A minibinder against a Sulfurimonas GGDEF domain-containing protein

Target, a GGDEF domain-containing protein from Sulfurimonas sp.: MDDYIKNRLRIEIEKAYYIAKRYKSASSFAILYFEGDLNITDLGHFVRISDHLLKTDDNHYFMHFTFTEHNDACKASQNLLLKLDKHLKNSNSCIAIDTFDITKSPTIVINRLTQILNAAKKNSYSRIEDENILNVIC

Starting binder, 80 residues: PSPEEQMEADEKIEKKILKLVEKYKKKKGEDDEDEQKEAILDEVEDEDEDLDDYGIDEDDLKFWVNFYYYNYPYLKDIYQ

In silico complex, binder last:
Amino acid sequence: MDDYIKNRLRIEIEKAYYIAKRYKSASSFAILYFEGDLNITDLGHFVRISDHLLKTDDNHYFMHFTFTEHNDACKASQNLLLKLDKHLKNSNSCIAIDTFDITKSPTIVINRLTQILNAAKKNSYSRIEDENILNVIC
Amino acid sequence: PSPEEQMEADEKIEKKILKLVEKYKKKKGEDDEDEQKEAILDEVEDEDEDLDDYGIDEDDLKFWVNFYYYNYPYLKDIYQ
């Protein structure tokens, strides 16, 4: 991830933290991975107008579900994956969702999302994951 | 006002502040950063008297002015 994109993500997360304090609300941050052709215009048709999107790399989008707590972000992500399955004609898309916590630095949020997404790509049973996938079951 | 109306008011003020930051950063003048930020704050306060109705106080304006002033290189194409 280049420095320009890292700074754009930092700014989006810092802004969301300020808004969350001001309105005593929550947001949710996610990264989408997909296989196939998908541009930001097409993705924008599948999410709410209030949701913010940033392409972070080929086949990857950062998503900010504004005013959306974790469980509702999971539901929105499930709906998004169903739409993407139809559009992309495959079921290989997956989403990492971070648990909203304003005490986390933006760097921690980005690193956690990357770790969760990498684990989700390897897990054939689930296409939507949060930090719980990082727990090792012995 | 409803949560949606407050969010719309916040977005309008944020866009206005970003445009003012762009205006002042394009100036070739000798003004220091504190003078430019104060001028931006004054212009926002002069243009909109209804900010209190939406819960937007001077601390909120100062936060957004500082936020956009220093992050402008990464934000200039977001609100166009």
């Amino acid at each position: 991830m280049d420095d320009y994109i890292k700074n754009r993500l930092r700014i989006e997360i810092e802004k969301a933290y300020y808004i969350a304090k001001r309105y005593k609300s929550a947001s949710s941050f996610a990264i989408l991975y997909f296989e196939g052709d998908l541009n930001i215009t097409d993705l924008g048709h599948f999410v709410r107008i209030s949701d913010h999107l940033l392409k972070t790399d080929d086949n990857h989008y950062f998503m900010h579900f504004t005013f959306t707590e974790h469980n509702d972000a999971c539901k929105a992500s499930q709906n998004l994956l169903l739409k993407l399955d139809k559009h992309l004609k495959n079921s290989n898309s997956c989403i990492a969702i971070d648990t909203f916590d304003i005490t986390k630095s933006p760097t921690i949020v980005i690193n956690r999302l990357t770790q969760i997404l990498n684990a989700a790509k390897k897990n054939s049973y689930s296409r939507i994951e949060d930090e719980n996938i990082l727990n090792v079951i012995c | 006002p409803s949560p949606e109306e407050q969010m719309e008011a916040d977005e309008k003020i944020e866009k206005k502040i970003l445009k003012l930051v762009e205006k002042y950063k394009k100036k070739k003048g000798e003004d220091d950063e504190d003078e430019q930020k104060e001028a931006i704050l004054d212009e926002v306060e002069d243009e909109d008297e209804d900010l209190d109705d939406y819960g937007i106080d001077e601390d909120d304006l100062k936060f957004w002015v500082n936020f956009y002033y220093y992050n402008y290189p990464y934000l200039k194409d977001i609100y166009q």

The site was largely helical. Target Tyr4, Ile11, Tyr18, Tyr23 and the loop residue Phe67 offered packing surfaces among Asn7, Glu14 and the basic Arg8, Arg10, Lys15 and Arg22. The binder met it with its first, third and fourth helices and adjoining loops. All structures and effects described here were computed, with no experimental measurement. Every substitution was made in the binder, starting from the best design so far, the incumbent.

Design 1 introduced Ile56→Leu, and predicted affinity rose. In this loop, isoleucine had only grazed target Arg22, whereas leucine packed against it. Branching farther from the backbone probably let leucine reach the arginine's aliphatic stem. This became the incumbent.

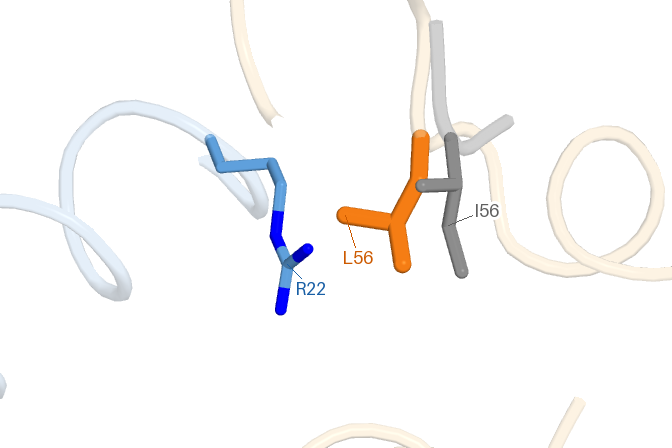
Ile56→Leu beside target Arg22, with the old side chain gray, the new one orange and target residues blue. Here and below, any dashes link polar atoms that lie close in one sampled model; the text follows the consensus of the predictions, so the two can differ.

Design 2, Ile78→Asp, came out behind in the prediction. The aspartate, in the terminal loop, formed a salt bridge with target Arg8, which isoleucine had hardly reached. However, binder Pro3 lost target Phe67 and binder Met7 lost target Ser50, perhaps outweighing the ion pair.

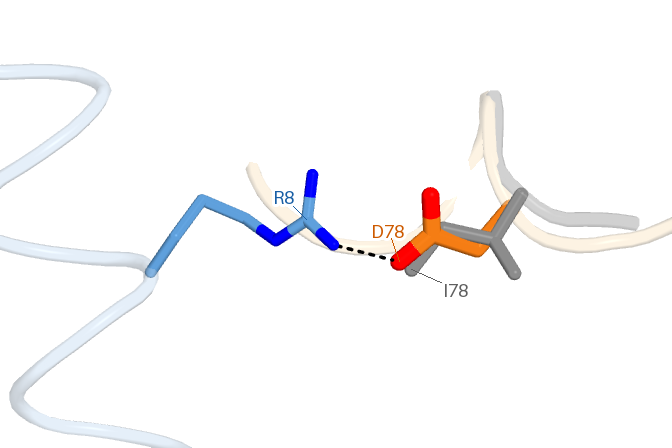
Ile78→Asp beside target Arg8.

Design 3 combined Glu22→Lys, Asp60→Glu and Ile78→Asp and was inferior by the score. Binder position 22 made no lasting contact, while the new acids at 60 and 78 paired with target Arg22 and Arg8. Packing by binder Pro3, Met7 and Trp64 diminished, so the salt bridges again came with losses elsewhere.

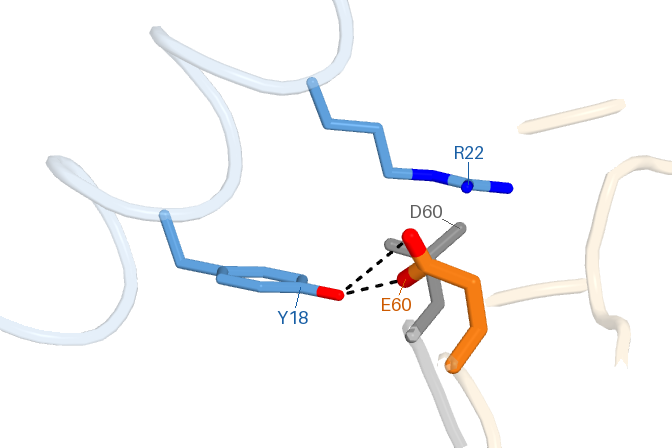
Asp60→Glu beside target Tyr18 and Arg22.

With Pro3→Arg in design 4, predicted affinity was essentially unchanged. The longer side chain on the first helix reached target Tyr23 as well as Phe67, but binder Met7, Trp64 and Phe67 each gave up some packing. The incumbent stayed.

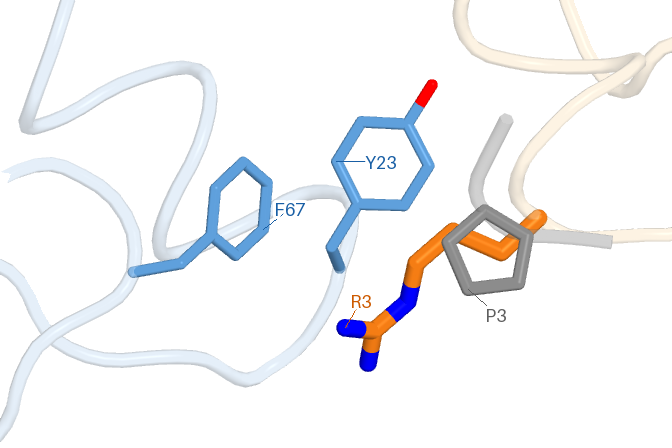
Pro3→Arg beside target Tyr23 and Phe67, with the old binder laid onto the new pose.

Design 5 carried Gln6→Met, Asp60→Glu and Phe67→Leu, and predicted affinity fell sharply. The complex could not be modelled reliably. Binder Phe67, on the third helix, had covered target Ile11, Glu14 and Lys15; losing its ring may have mattered, but the substitutions could not be separated.

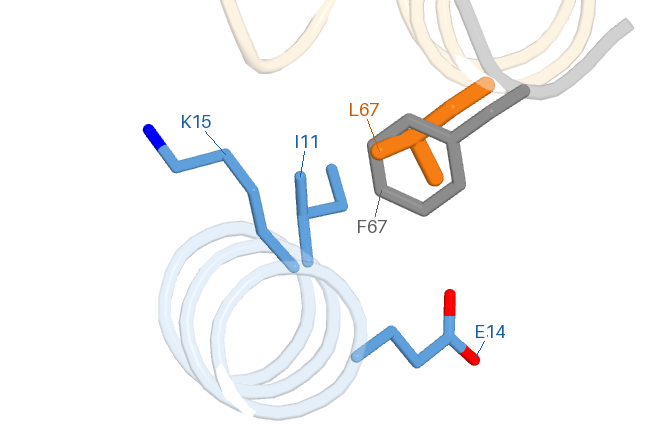
Binder Phe67→Leu beside target Ile11, Glu14 and Lys15.

Design 6 tested Asp60→Glu alone, which was predicted to weaken binding. Glutamate kept the hydrogen bond to target Tyr18 and the packing on Arg22, adding packing on the former and a salt bridge to the latter. These contacts did not explain the decline; possibly the longer, more flexible chain cost more to fix in place.

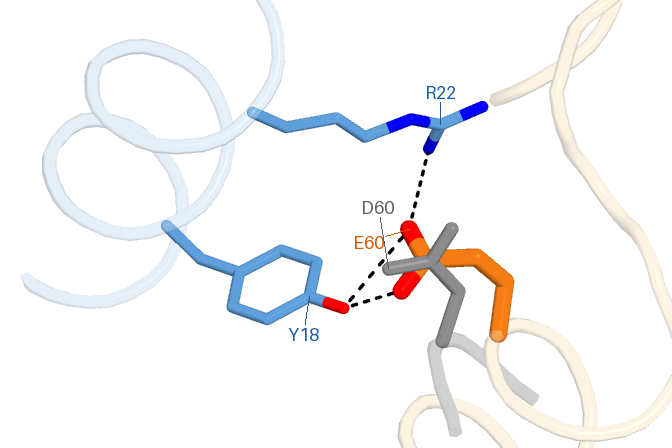
Asp60→Glu beside target Tyr18 and Arg22.

Design 7, with Gln6→Ile, Asp60→Met and Phe67→Tyr, finished far behind in the prediction and had no dependable binding mode. It removed the carboxylate that bonded to target Tyr18, added a hydroxyl near target Ile11 and altered the contact with target Tyr23. Any of these could have contributed.

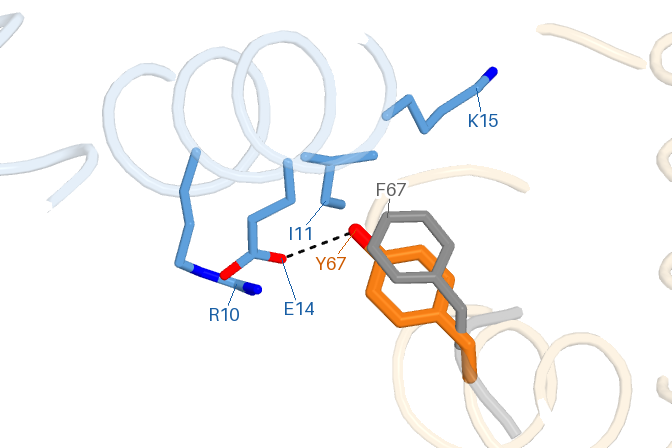
Binder Phe67→Tyr beside target Arg10, Ile11, Glu14 and Lys15.

Design 8 joined Pro3→Arg, Leu75→Thr and Ile78→Asp and was superior by the score. Binder Arg3 lay against target Tyr23 and Phe67, the smaller Thr75 still touched target Ile11, and Asp78 paired with target Arg8. Binder Met7 gained packing and a backbone hydrogen bond with target Tyr23, though some packing was lost elsewhere. Neither Arg3 nor Asp78 had helped alone, which suggested a role for Thr75 or for the combination. All three were carried forward.

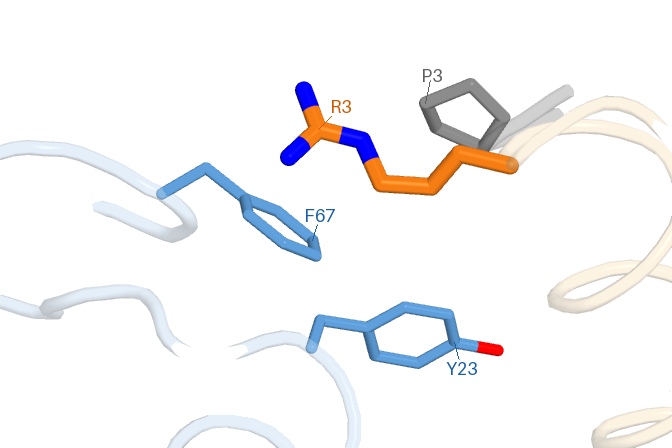
Pro3→Arg beside target Tyr23 and Phe67, with the old binder laid onto the new pose.

In design 9, Gln6→Met, Glu22→Lys and Asp57→Gly together raised predicted affinity. Methionine packed on target Tyr23 as glutamine had, and its nonpolar chain may have suited the ring better. Binder positions 22 and 57 had no persistent contact before or after, so the individual contributions remained unresolved. This design became the incumbent.

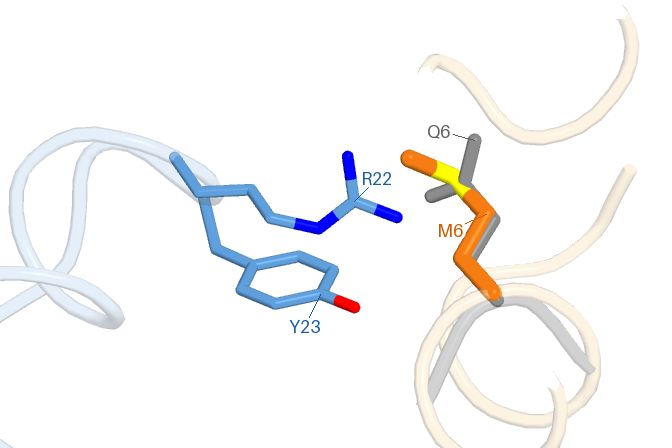
Gln6→Met beside target Arg22 and Tyr23.

Design 10, Glu38→Gln, was level with the incumbent in the prediction and was not kept. Neither side chain at this second-helix position engaged the target, consistent with a charge of little importance to the interface.

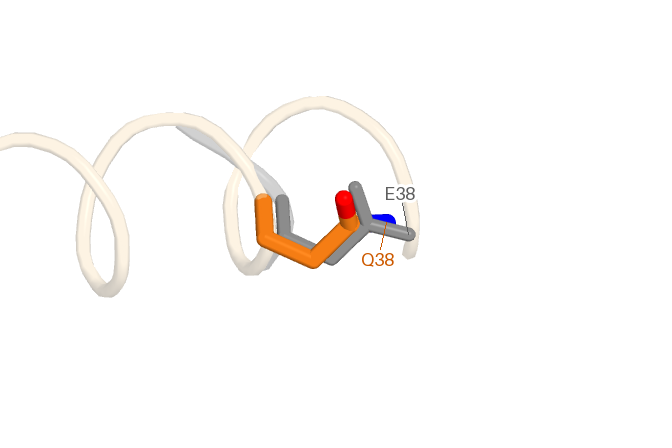
Glu38→Gln, with no target residue close enough to be drawn.

Predicted affinity fell in design 11, which made Lys15→Arg, Asp31→Gly and Asp60→Glu. Binder positions 15 and 31 held no regular contact. Glu60 merely brushed target Tyr18 and Arg22, forfeiting aspartate's hydrogen bond to Tyr18, a plausible source of the loss.

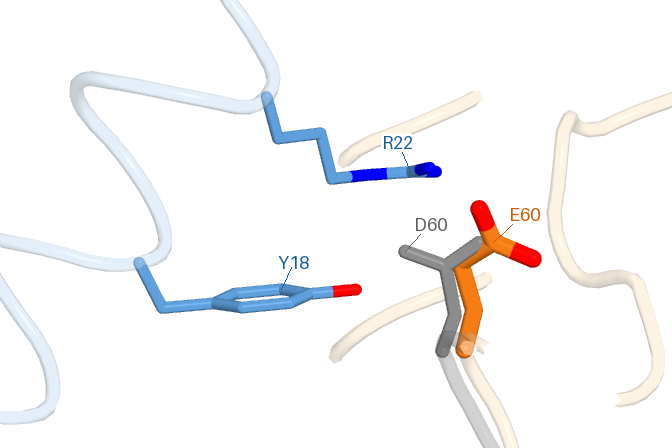
Asp60→Glu beside target Tyr18 and Arg22.

Design 12 brought Tyr54→Lys, Phe63→Tyr and Asn71→Gly and was predicted to weaken binding greatly. Binder Tyr63 still packed on target Tyr18, but Lys54 lost the loop's backbone hydrogen bond from that position to target Arg22 and placed a like charge nearby. Glycine could neither bond to target Arg10 as asparagine had nor cover target Ile11. These losses probably compounded each other.

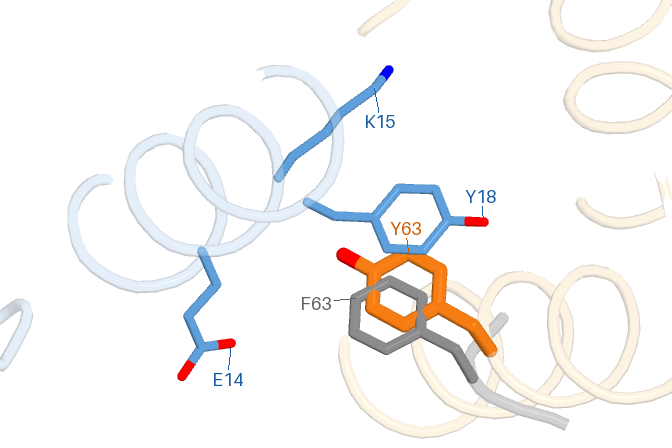
Phe63→Tyr beside target Glu14, Lys15 and Tyr18.

Design 13, with Leu20→Ile, Asp60→Glu and Phe67→Leu, was inferior by the score. Binder position 20 remained out of contact, and Leu67 packed on target Ile11, Glu14 and Lys15. Glu60 rested on target Tyr18 without the hydrogen bond, and binder Tyr68 and Tyr74 lost theirs to target Lys15, Asn7 and Arg8. New contacts from binder Asp10 and Phe63 apparently did not compensate.

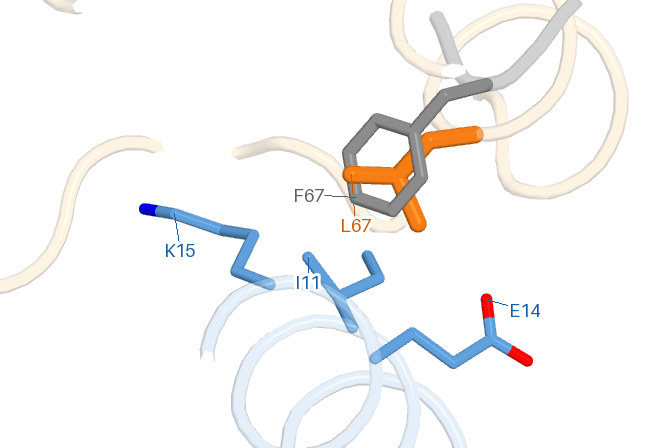
Binder Phe67→Leu beside target Ile11, Glu14 and Lys15.

Ile17→Ser, Asp31→Gly and Asp60→Glu put design 14 far behind in the prediction, with its placement on the target uncertain. The last two had caused a milder decline within design 11, casting suspicion on Ser17. Binder Ile17 had no sustained target contact and may instead have supported the fold.

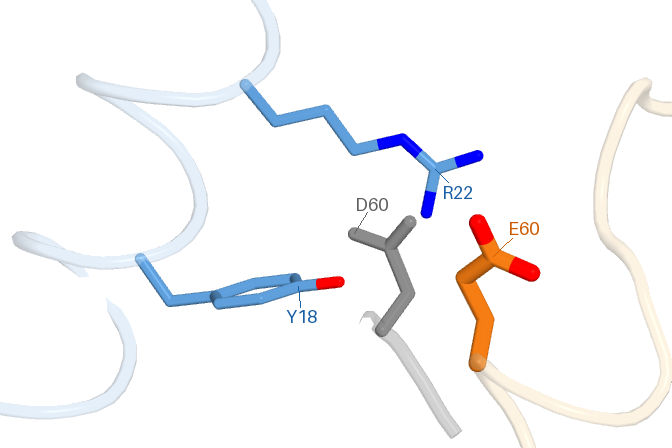
Asp60→Glu beside target Tyr18 and Arg22.

Design 15 made Arg3→Trp, and predicted affinity fell. Tryptophan packed on the same target residues, Tyr23 and Phe67, leaving the cause unclear. A bulky, rigid ring may have fitted there less readily than a flexible chain.

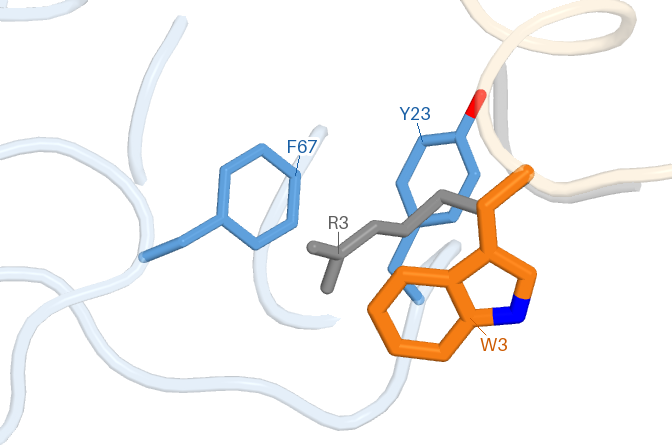
Arg3→Trp beside target Tyr23 and Phe67.

Design 16 combined Met7→Tyr, Phe63→Leu and Phe67→Leu and was markedly inferior by the score, yielding no trustworthy complex. It removed the rings lying on target Tyr18, Ile11 and Lys15 while enlarging the residue against target Tyr23 and Phe67. Underfilling one patch and crowding another was a possible explanation.

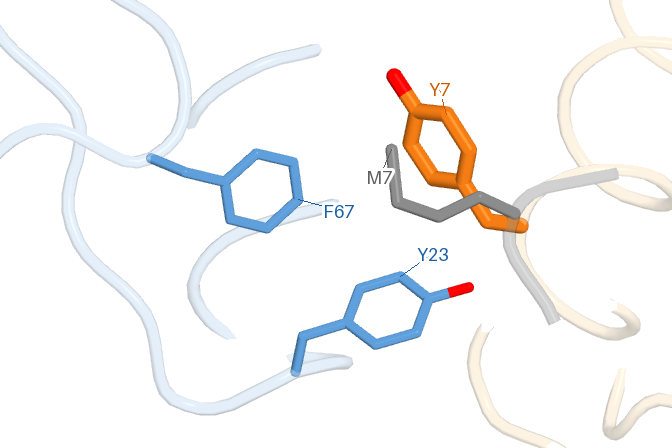
Met7→Tyr beside target Tyr23 and Phe67.

Predicted affinity dropped steeply with Met6→Lys, Glu14→Thr and Asp60→Ala in design 17, for which no reliable arrangement emerged. Binder Glu14 had paired with target Lys15, and Asp60 had bonded to target Tyr18. Removing both acids and adding a lysine near target Arg22 probably suited this basic surface poorly.

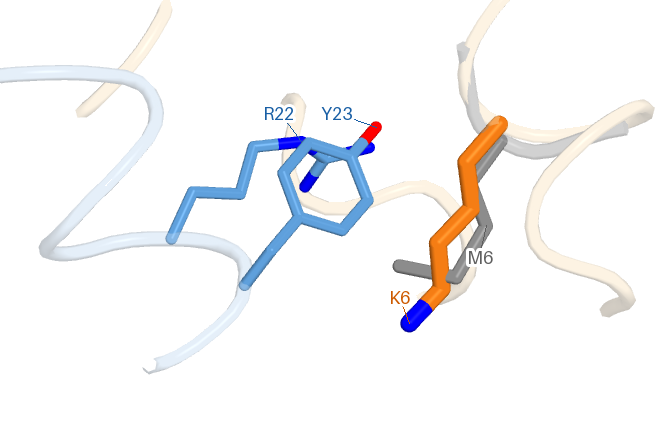
Met6→Lys beside target Arg22 and Tyr23, with the variant laid onto the earlier design's pose.

Design 18, comprising Tyr54→Gln, Leu56→Glu and Tyr74→Leu, was predicted to weaken binding severely and could not be placed with confidence. The first two altered the loop holding target Arg22. Binder Tyr74 had packed on target Tyr4, Asn7 and Ile11 and hydrogen-bonded to Asn7, a combined role that leucine was unlikely to fill.

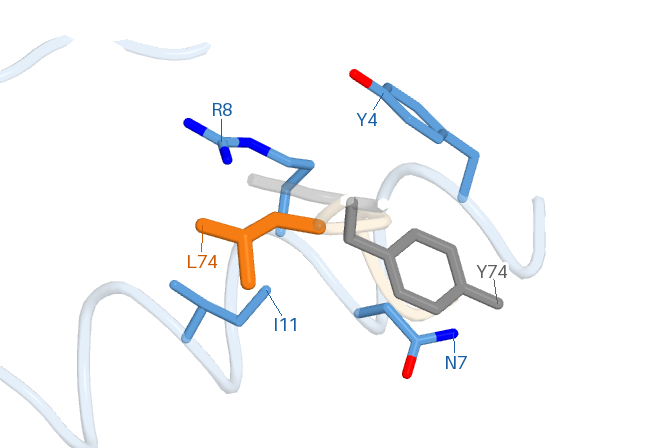
Tyr74→Leu beside target Tyr4, Asn7, Arg8 and Ile11, with the variant laid onto the earlier design's pose.

Design 19 carried Glu14→Ser, Tyr68→Phe and Asn71→Tyr and came out far behind in the prediction. The first two removed a salt bridge and a hydrogen bond to target Lys15. Binder Tyr71 kept the packing on target Ile11 but exchanged a hydrogen bond to target Arg10 for one to target Glu14. Depriving Lys15 of these partners was probably costly, although that effect was not isolated.

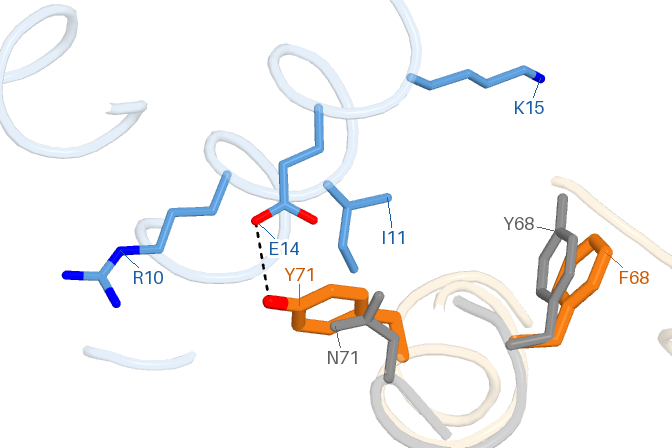
Asn71→Tyr and Tyr68→Phe beside target Arg10, Ile11, Glu14 and Lys15.

The best overall was design 9, with a confidently modelled interface and predicted affinity far above the start. It carried Pro3→Arg, Gln6→Met, Glu22→Lys, Ile56→Leu, Asp57→Gly, Leu75→Thr and Ile78→Asp.

Final binder: PSREEMMEADEKIEKKILKLVKKYKKKKGEDDEDEQKEAILDEVEDEDEDLDDYGLGEDDLKFWVNFYYYNYPYTKDDYQ

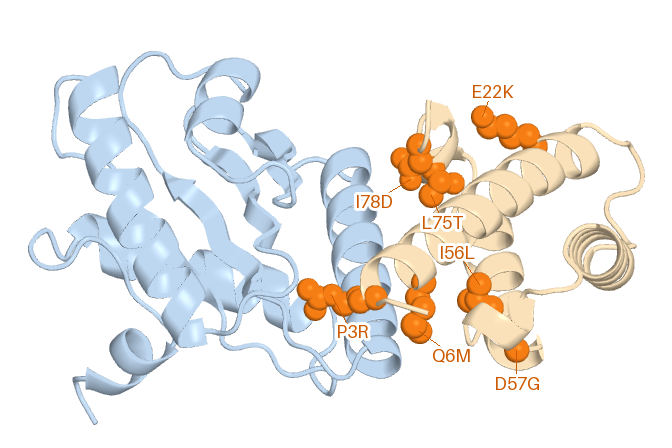
The final complex, with the target pale blue, the binder pale orange and side chains that differ from the start as orange spheres.

The predictions favored close packing around the target's exposed rings and aliphatic surfaces. Flexible binder Arg3, Met6 and Met7 covered target Tyr23, and Leu56 lay against target Arg22. The aromatic binder residues Phe63, Trp64, Phe67 and Tyr74 spanned the stretch from target Tyr18 to Tyr4, with Thr75 beside target Ile11.

The favored polar partners were binder Asp10 and the backbone of positions 54 and 55 for target Arg22; binder Glu14, Tyr68 and Tyr79 for target Lys15; Asn71 for target Arg10; and the short Asp60 for target Tyr18. Binder Asp78 paired with target Arg8 but was favored only in combination. The predictions argued against glutamate at binder position 60 and tryptophan at position 3 and, on the weaker evidence of grouped substitutions, against removing interface rings, the partners of target Lys15 or the binder's Ile17. An added salt bridge did not by itself ensure higher predicted affinity.